The binder, an antibody Fv, covers a largely helical face of acyl carrier protein from Myxococcota. This surface is rich in aspartates, with a hydrophobic patch and two arginines alongside.

Target: MTKEEIFEKIQSVLVDSFELDPSCVVPTAHLMDDLDLDSIDAIDLAVAIERETSLDISEEELRSLRIVQDAVDLIERRLAEA

Starting binder: VH: QVQLVQSGAEVKKPGASVKVSCKASGYTSTDHRITWVRQAPGQGLEWMGWISPATGATNYAQRLQGRVTMTTDTSTSTAYMELRSLRSDDTAVYYCARGPDWVPDEDDEDNNPWGQGTLVTVSS VL: DIQMTQSPSSLSASVGDRVTITCRASQSIRYKLNWYQQKPGKAPKLLISAASILLSGVPSRFSGSGSGTDFTLTISSLQPDDFATYYCQQHQSIPRTFGQGTKLEIK

Structure prediction before any mutation:
């Protein structure tokens, strides 16, 4: 998958499952400060990523995410390792 | 242990400003937003807004927009809330509270502690 | 803004009673609901997050339930330390909003 395809999948999850405004979900958006997500949402995001990619995202990896692009980059890296 | 310690009580006249401080200790202050909440005497809780020390981002209740400024000084781990153009109905206890981390550490048993409160009295 | 309506506004009860307090949101907040306890002269204390997750150190007689718009805080067997004012608070959207509070008094 390309970075663009990964981003579109993450955006779809955030819009559909987290009920976020599509215009707010951009690569530079800060997960907490721009999208108003919290630790419950972090867990739900990890579950959604696993469902879409079969990647088992560790707590340490999840904690490292700050902006939407960080999630895209993590998924791209993990898919390349598989 | 995580602590938030606020500045002391203030008495102000209408039209003045007040700046309340909130000093954080026992954790990495840039990991958590600081939320400000006020409570008028005998009344419920009113959310005022938050500030992210990590990004400098702020979000204010629309009713207070234009009158409130929240800042942080990361070198002293202190958050500030300034309320301008004070009115008598701004008389309240002002609380700061630590917001949740994105993924909290398991050692963070005292999730989102509050400061002790700062009474601001606005009277003519 | 999402309005949070608590019921009842006040409640008198005896030690040992089962108490329920309800909180209704004007629109769906999923599970993004906190319950706070506040005693006179003190800052609020978080009891329950995400509608049902009991914070460490909070007695197991407290429980929370609900999702969407309707939420309940339950105290299964009231103790003297539980007489306080209880607030719900949503964190689904900005601005965050609190219910008006429920004062729980000794009968």
């Amino acid at each position: 998958m390309t970075k663009e395809e990964i981003f579109e999948k993450i955006q779809s999850v955030l819009v559909d499952s987290f009920e976020l405004d599509p215009s707010c979900v951009v690569p530079t958006a800060h997960l907490m400060d721009d999208l108003d997500l919290d630790s419950i949402d972090a867990i739900d995001l990890a579950v959604a990523i696993e469902r879409e990619t079969s990647l088992d995202i560790s707590e340490e990896e999840l904690r490292s995410l700050r902006i939407v692009q960080d999630a895209v980059d993590l998924i791209e890296r993990r898919l390349a390792e598989a | 242990q995580v602590q938030l310690v606020q500045s002391g009580a203030e008495v102000k006249k209408p039209g003045a400003s007040v700046k309340v401080s909130c000093k954080a200790s026992g954790y990495t202050s840039t990991d958590h937003r600081i939320t400000w909440v006020r409570q008028a005497p005998g009344q419920g809780l009113e959310w005022m807004g938050w500030i992210s020390p990590a990004t400098g981002a702020t979000n204010y209740a629309q009713r207070l927009q234009g009158r409130v400024t929240m800042t942080t000084d990361t070198s002293t781990s202190t958050a500030y809330m300034e309320l301008r153009s004070l009115r008598s109905d701004d008389t309240a206890v002002y609380y700061c509270a630590r917001g949740p981390d994105w993924v909290p550490d398991e050692d963070d048993e005292d999730n989102n502690p509050w400061g002790q409160g700062t009474l601001v009295t606005v009277s003519s | 803004d999402i309005q949070m309506t608590q019921s009842p506004s006040s409640l008198s009860a005896s030690v040992g009673d089962r108490v329920t307090i309800t909180c209704r949101a004007s629109q769906s907040i999923r599970y993004k609901l906190n319950w706070y306890q506040q005693k006179p002269g003190k800052a609020p204390k978080l009891l329950i997050s995400a509608a049902s997750i009991l914070l460490s150190g909070v007695p197991s007689r407290f429980s929370g339930s609900g999702s969407g718009t309707d939420f309940t805080l339950t105290i299964s067997s009231l103790q003297p330390d539980d007489f306080a004012t209880y607030y719900c608070q949503q964190h689904q959207s900005i601005p965050r909003t609190f219910g008006q509070g429920t004062k729980l008094e000794i009968k």

All structures and outcomes here are computed predictions, and none comes from an experiment. Numbering runs sequentially along each chain, not by an antibody scheme. Binder residues are labelled heavy-chain or light-chain, one label covering a run of residues; all others are the target's.

## Mutant 1

Heavy-chain P100 grazes M32, while light-chain R30 and R96 form salt bridges with D41 and D36. Does heavy-chain P100->T + light-chain R30->Y + R96->G strengthen binding?

Result: No, predicted binding gets far weaker, and the starting design remains the incumbent. No reliable pose emerges, plausibly because two positive partners for target aspartates are gone.

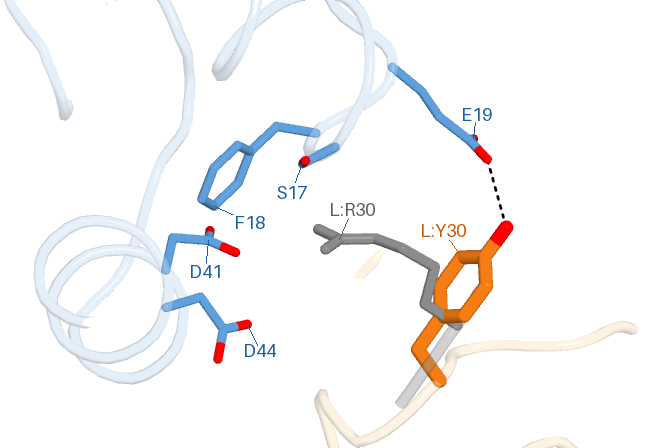
Light-chain R30->Y, old side chain gray and new orange, with target residues including D41 and D44 in blue. The close-ups each come from a single predicted structure, whose polar contacts are dashed; only those that persist from model to model count as bonds in the text.

## Mutant 2

Heavy-chain V103 rests against E59, L62 and R63, its backbone hydrogen-bonding to R63. Light-chain K32 pairs with D38 and D41, and light-chain R96 with D36. Does heavy-chain V103->P + light-chain K32->T + R96->K make the binder less sticky?

Result: Yes, far less sticky in the prediction, with no dependable pose. Threonine's lack of charge and proline's backbone constraints may both contribute.

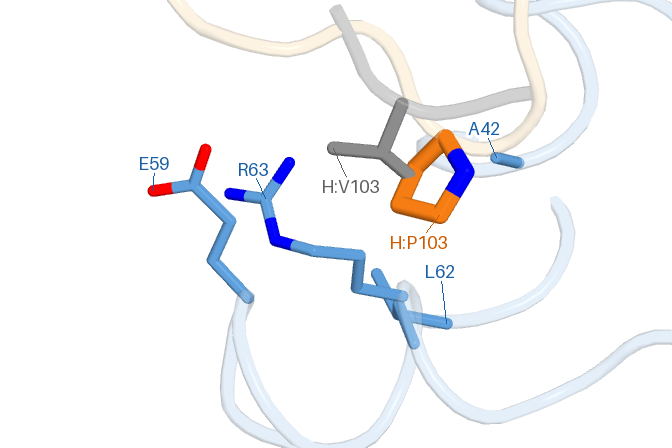
Heavy-chain V103->P with target E59, L62 and R63.

## Mutant 3

Heavy-chain T55 touches H30 and hydrogen-bonds to D33, heavy-chain V103 meets E59, L62 and R63, and light-chain Q92 brushes F18 and D36. How does heavy-chain T55->K + V103->E + light-chain Q92->L alter recognition?

Result: Predicted recognition worsens greatly, and the binder cannot be placed reliably. Repulsion between the new glutamate and E59 is one possible cause.

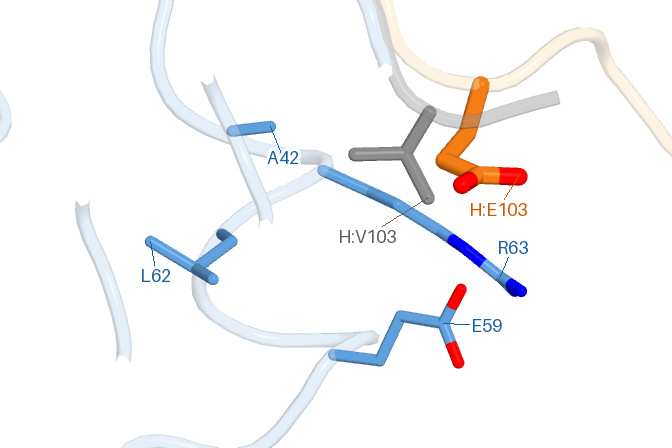
Heavy-chain V103->E with target E59, L62 and R63.

## Mutant 4

Heavy-chain D101 skims M32 and S39, light-chain K32 pairs with D38 and D41, and light-chain A50 touches I40. Is heavy-chain D101->F + light-chain K32->V + A50->L bad news for binding?

Result: Yes, the prediction is very bad news. No convincing pose appears, perhaps because valine cannot replace the lysine's salt bridges.

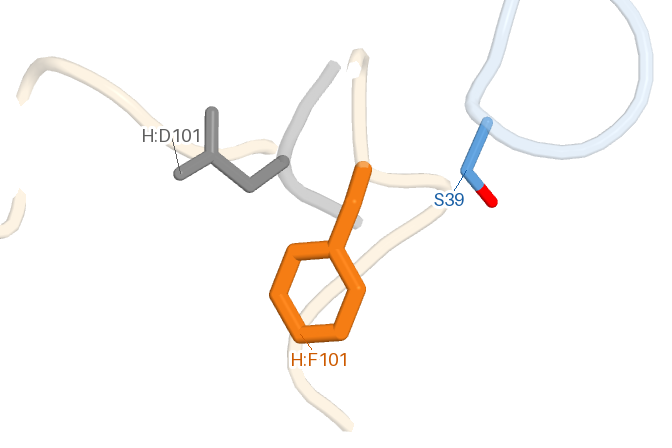
Heavy-chain D101->F with target S39.

## Mutant 5

Heavy-chain A57 lies against D33, while heavy-chain G99 has no lasting target contact. Is heavy-chain A57->V + G99->D likely to harm binding?

Result: No, it is predicted to help, and this mutant becomes the incumbent. Valine still touches D33, and the aspartate finds no steady partner, so the contacts do not explain the gain.

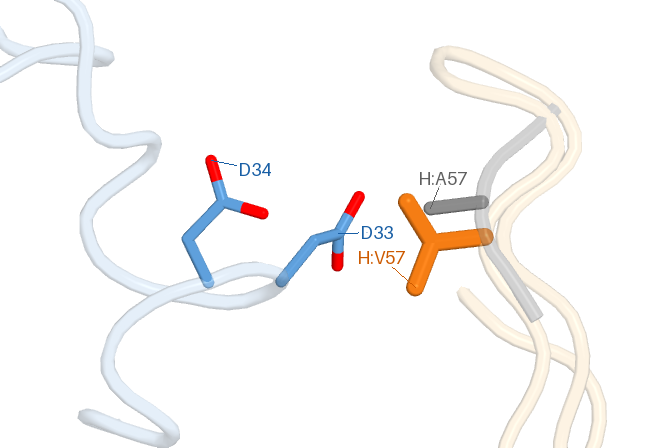
Heavy-chain A57->V with target D33 and D34.

## Mutant 6

Heavy-chain V57 touches D33, heavy-chain P100 grazes M32, and light-chain I94 rests on D36. Does heavy-chain V57->K + P100->K + light-chain I94->Y strengthen binding?

Result: No, predicted binding stays about the same, and the incumbent stands. Heavy-chain K57 forms a salt bridge with D34 and the tyrosine hydrogen-bonds to D36. Heavy-chain W102, however, loses contact with L45 and L65, possibly cancelling those gains.

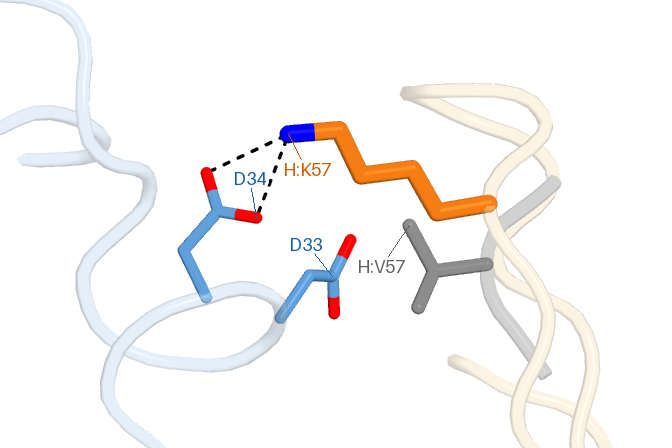
Heavy-chain V57->K with target D33 and D34.

## Mutant 7

Heavy-chain R33 bonds to M32's backbone and pairs with D33, which heavy-chain T55 and V57 also contact. Heavy-chain P104 touches S39. Does heavy-chain R33->L + T55->S + V57->N + P104->G make the binder less sticky?

Result: Yes, it is modelled as far less sticky. Serine keeps a hydrogen bond to D33, but asparagine and glycine hardly reach the target. Leucine touches M32 and D33 without arginine's polar bonds, probably a costly exchange on this acidic surface.

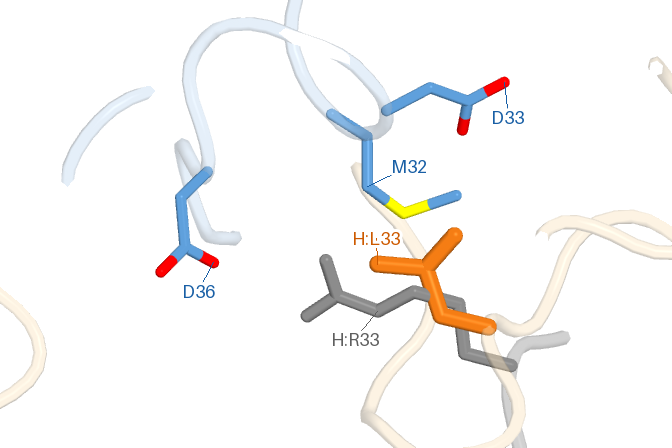
Heavy-chain R33->L with target M32, D33 and D36.

## Mutant 8

Heavy-chain V103 meets E59, L62 and R63, light-chain H91 hydrogen-bonds to D38, and light-chain R96 pairs with D36. How does heavy-chain V103->S + light-chain H91->I + R96->N alter recognition?

Result: Computed recognition worsens sharply, leaving no trustworthy pose. Giving up hydrophobic packing and two aspartate partners together is a likely explanation.

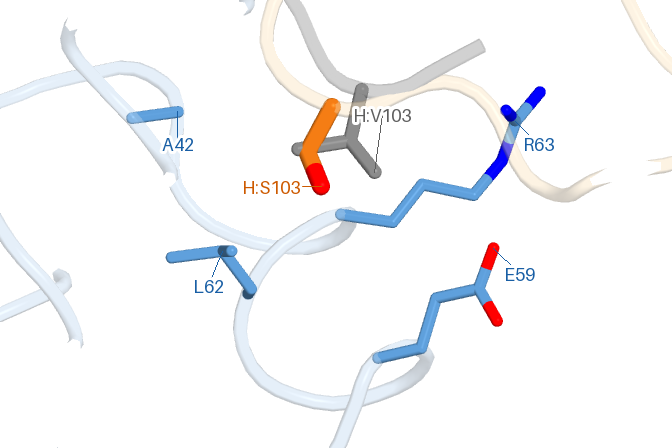
Heavy-chain V103->S with target E59, L62 and R63.

## Mutant 9

Heavy-chain P100 brushes M32, light-chain L55 has no steady contact, and light-chain H91 bonds to D38. Is heavy-chain P100->L + light-chain L55->Q + H91->Y bad news for binding?

Result: Yes, it is predicted to be bad news. Tyrosine keeps the D38 bond, but heavy-chain W102 trades L45 and L65 for a backbone bond to S39, suggesting that its loop shifts unfavorably.

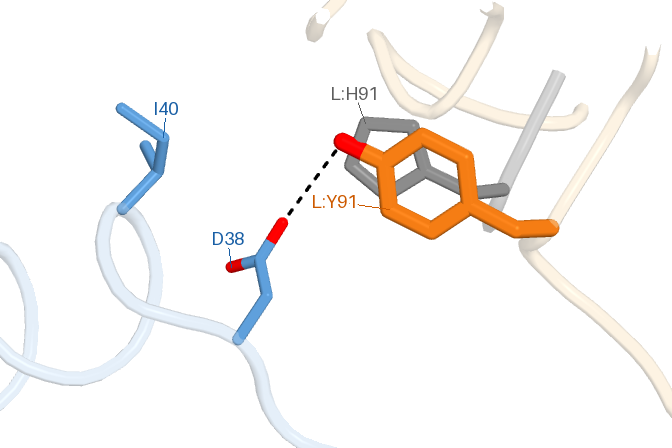
Light-chain H91->Y with target D38 and I40.

## Mutant 10

Heavy-chain W102 nestles among L31, M32, L37, A42 and L45, bonding to the L62 and L65 backbones. Heavy-chain R33 and V103 engage D33 and R63 respectively, and light-chain H91 engages D38. Is heavy-chain R33->K + W102->F + V103->A + light-chain H91->Y likely to harm binding?

Result: Yes, severe harm is predicted. Phenylalanine makes only a backbone bond to S39, alanine and tyrosine scarcely touch the target, and lysine pairs with D36 instead of D33. Vacating the hydrophobic patch probably contributes.

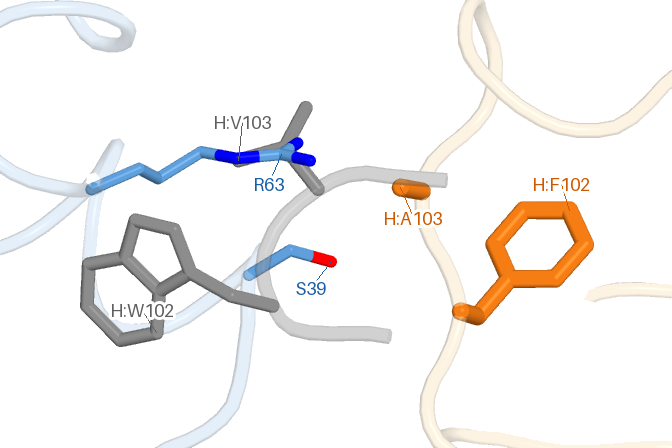
Heavy-chain W102->F + V103->A with target S39 and R63, the old binder laid onto the new pose.

## Mutant 11

Heavy-chain D31 and E106 lack steady contacts, and heavy-chain V57 touches D33. Does heavy-chain D31->N + V57->K + E106->P strengthen binding?

Result: Yes, predicted binding strengthens, making this the incumbent. Asparagine hydrogen-bonds to R66, lysine pairs with D34, and proline skims R63. A less negative binder may suit this acidic target, though the same lysine brought no net gain in mutant 6.

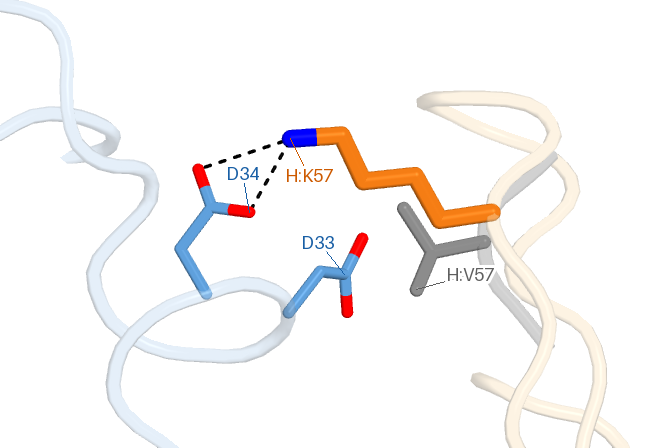
Heavy-chain V57->K with target D33 and D34.

## Mutant 12

Heavy-chain R33 now pairs with both D33 and D36, and heavy-chain S52 hydrogen-bonds to D33. Does heavy-chain R33->K + S52->V make the binder less sticky?

Result: Yes, it is expected to be far less sticky. Lysine keeps the D36 bridge, but both new residues merely lean on D33. This suggests that D33 needs well-placed polar partners beyond a nearby positive charge.

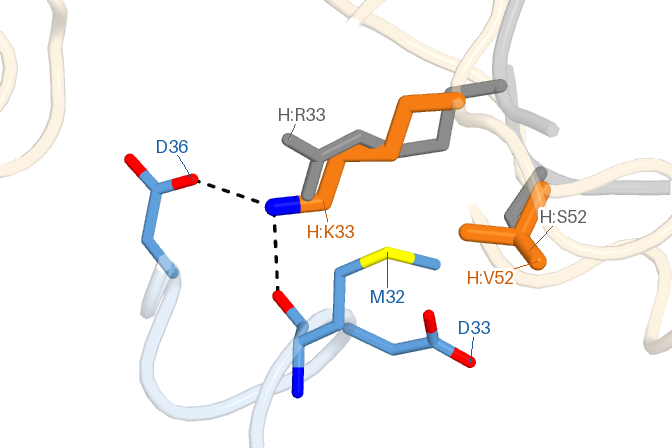
Heavy-chain R33->K + S52->V with target M32, D33 and D36.

## Mutant 13

Heavy-chain N31 bonds to R66, heavy-chain W50 lies against D33, and light-chain R30 pairs with D41 and D44. How does heavy-chain N31->W + W50->K + light-chain R30->F alter recognition?

Result: Modelled recognition becomes much worse, with no credible pose. Replacing two polar partners with aromatics while removing the ring beside D33 may be responsible.

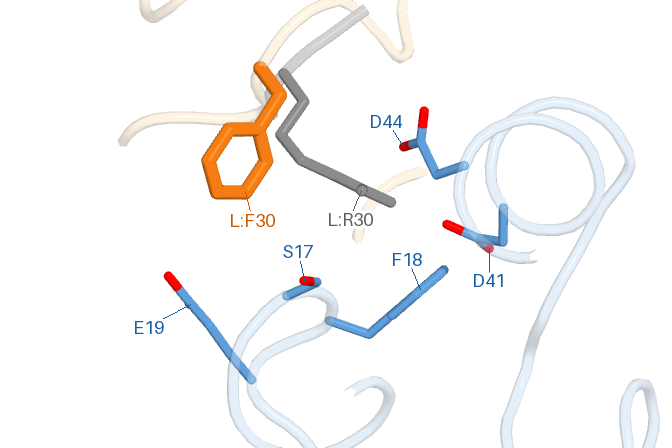
Light-chain R30->F with target D41 and D44, the mutant laid onto the earlier design's pose.

## Mutant 14

Heavy-chain D101 now pairs with R66, the heavy-chain P104 backbone bonds to R63, and light-chain S93 grazes D36. Is heavy-chain D101->S + P104->S + light-chain S93->R bad news for binding?

Result: Yes, predicted binding suffers. Heavy-chain S104 keeps the backbone bond and the new arginine pairs with E19. That apparently cannot offset losing the R66 bridge and heavy-chain V103's bond to R63.

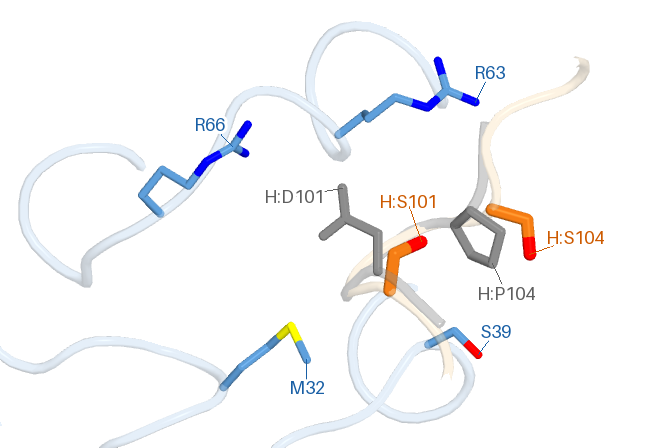
Heavy-chain P104->S + D101->S with target S39, R63 and R66.

## Mutant 15

Heavy-chain T55 contacts H30 and D33, and heavy-chain D101 pairs with R66. Heavy-chain V103 holds R63, which heavy-chain D105 only brushes. Is heavy-chain T55->G + D101->L + V103->I + D105->N likely to harm binding?

Result: Yes, it is predicted to be harmful. Isoleucine preserves the packing but not the R63 backbone bond, glycine loses contact, and leucine cannot pair with R66. These lost polar links plausibly explain the decline.

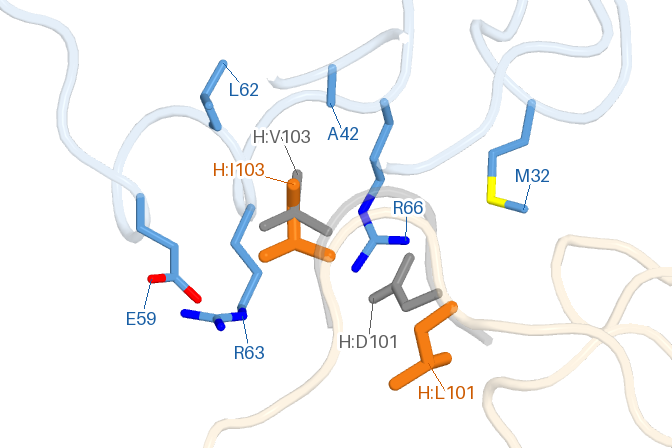
Heavy-chain V103->I + D101->L with target E59, L62, R63 and R66.

## Mutant 16

Heavy-chain S52 hydrogen-bonds to D33, and heavy-chain D101 pairs with R66. Does heavy-chain S52->W + D101->S strengthen binding?

Result: No, computed binding gets much weaker, and the pose is uncertain. Tryptophan may crowd D33, while serine gives up the charge that suits R66.

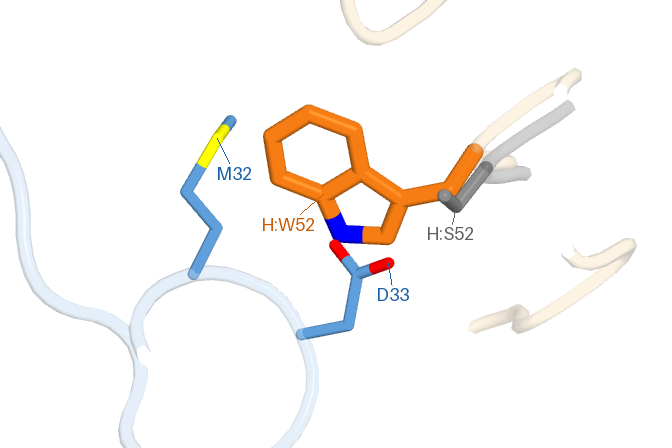
Heavy-chain S52->W with target M32 and D33, the mutant laid onto the earlier design's pose.

## Mutant 17

Heavy-chain A54 has no steady contact, heavy-chain D105 skims R63, and light-chain Q92 and I94 graze D36. Does heavy-chain A54->E + D105->Q + light-chain Q92->L + I94->Y make the binder less sticky?

Result: No, it is predicted to be stickier and becomes the incumbent. Glutamate hydrogen-bonds to H30 and pairs with R66, glutamine rests on R63, and tyrosine bonds to D36, which leucine only brushes. These gains seem to outweigh heavy-chain R33's lost bonds to M32 and D36.

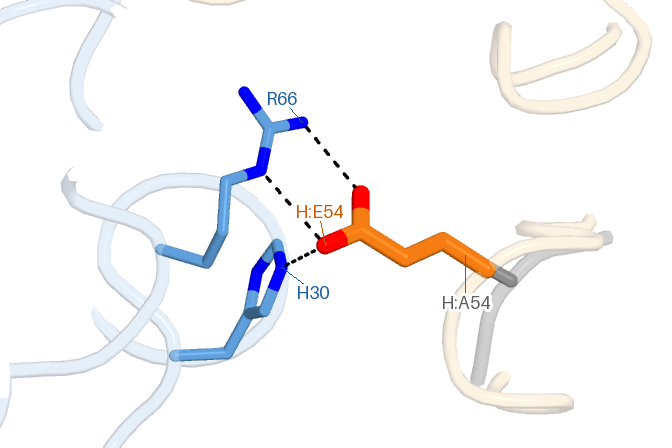
Heavy-chain A54->E with target H30 and R66.

## What the predictions favor

Mutant 17 is the best design, predicted to bind far better than the start. It carries heavy-chain D31->N + A54->E + A57->K + G99->D + D105->Q + E106->P + light-chain Q92->L + I94->Y.

Final binder: VH: QVQLVQSGAEVKKPGASVKVSCKASGYTSTNHRITWVRQAPGQGLEWMGWISPETGKTNYAQRLQGRVTMTTDTSTSTAYMELRSLRSDDTAVYYCARDPDWVPQPDDEDNNPWGQGTLVTVSS VL: DIQMTQSPSSLSASVGDRVTITCRASQSIRYKLNWYQQKPGKAPKLLISAASILLSGVPSRFSGSGSGTDFTLTISSLQPDDFATYYCQQHLSYPRTFGQGTKLEIK

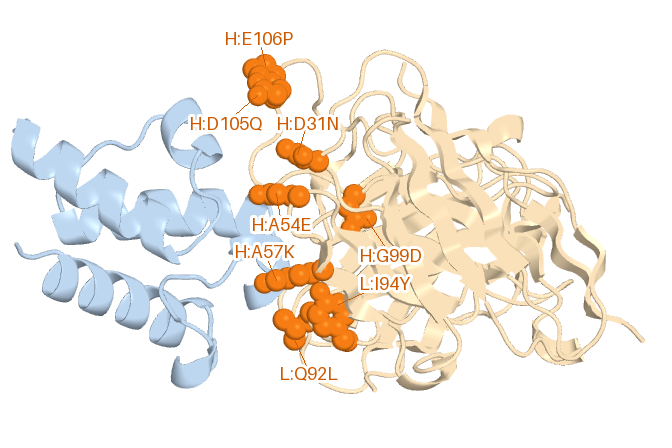
The final complex, target pale blue and binder pale orange, with side chains that differ from the start as orange spheres.

Every mutant combines edits, so individual roles are inferred. The predictions favor a hydrophobic anchor in the third heavy-chain loop, with heavy-chain W102 filling the nonpolar patch and heavy-chain V103 against L62 and R63.

Around it, they favor positive charges and hydrogen-bond donors facing the aspartates: heavy-chain R33, S52 and T55 at D33, heavy-chain K57 at D34, light-chain Y94 and R96 at D36, and light-chain K32 at D38 and D41. Target R66 calls for the opposite charge, supplied by heavy-chain E54 and D101.

They disfavor shrinking the anchor, putting hydrophobic bulk at heavy-chain position 52, and removing established salt bridges. Even lysine in place of heavy-chain R33 or light-chain R96 appears only in mutants predicted to fare far worse.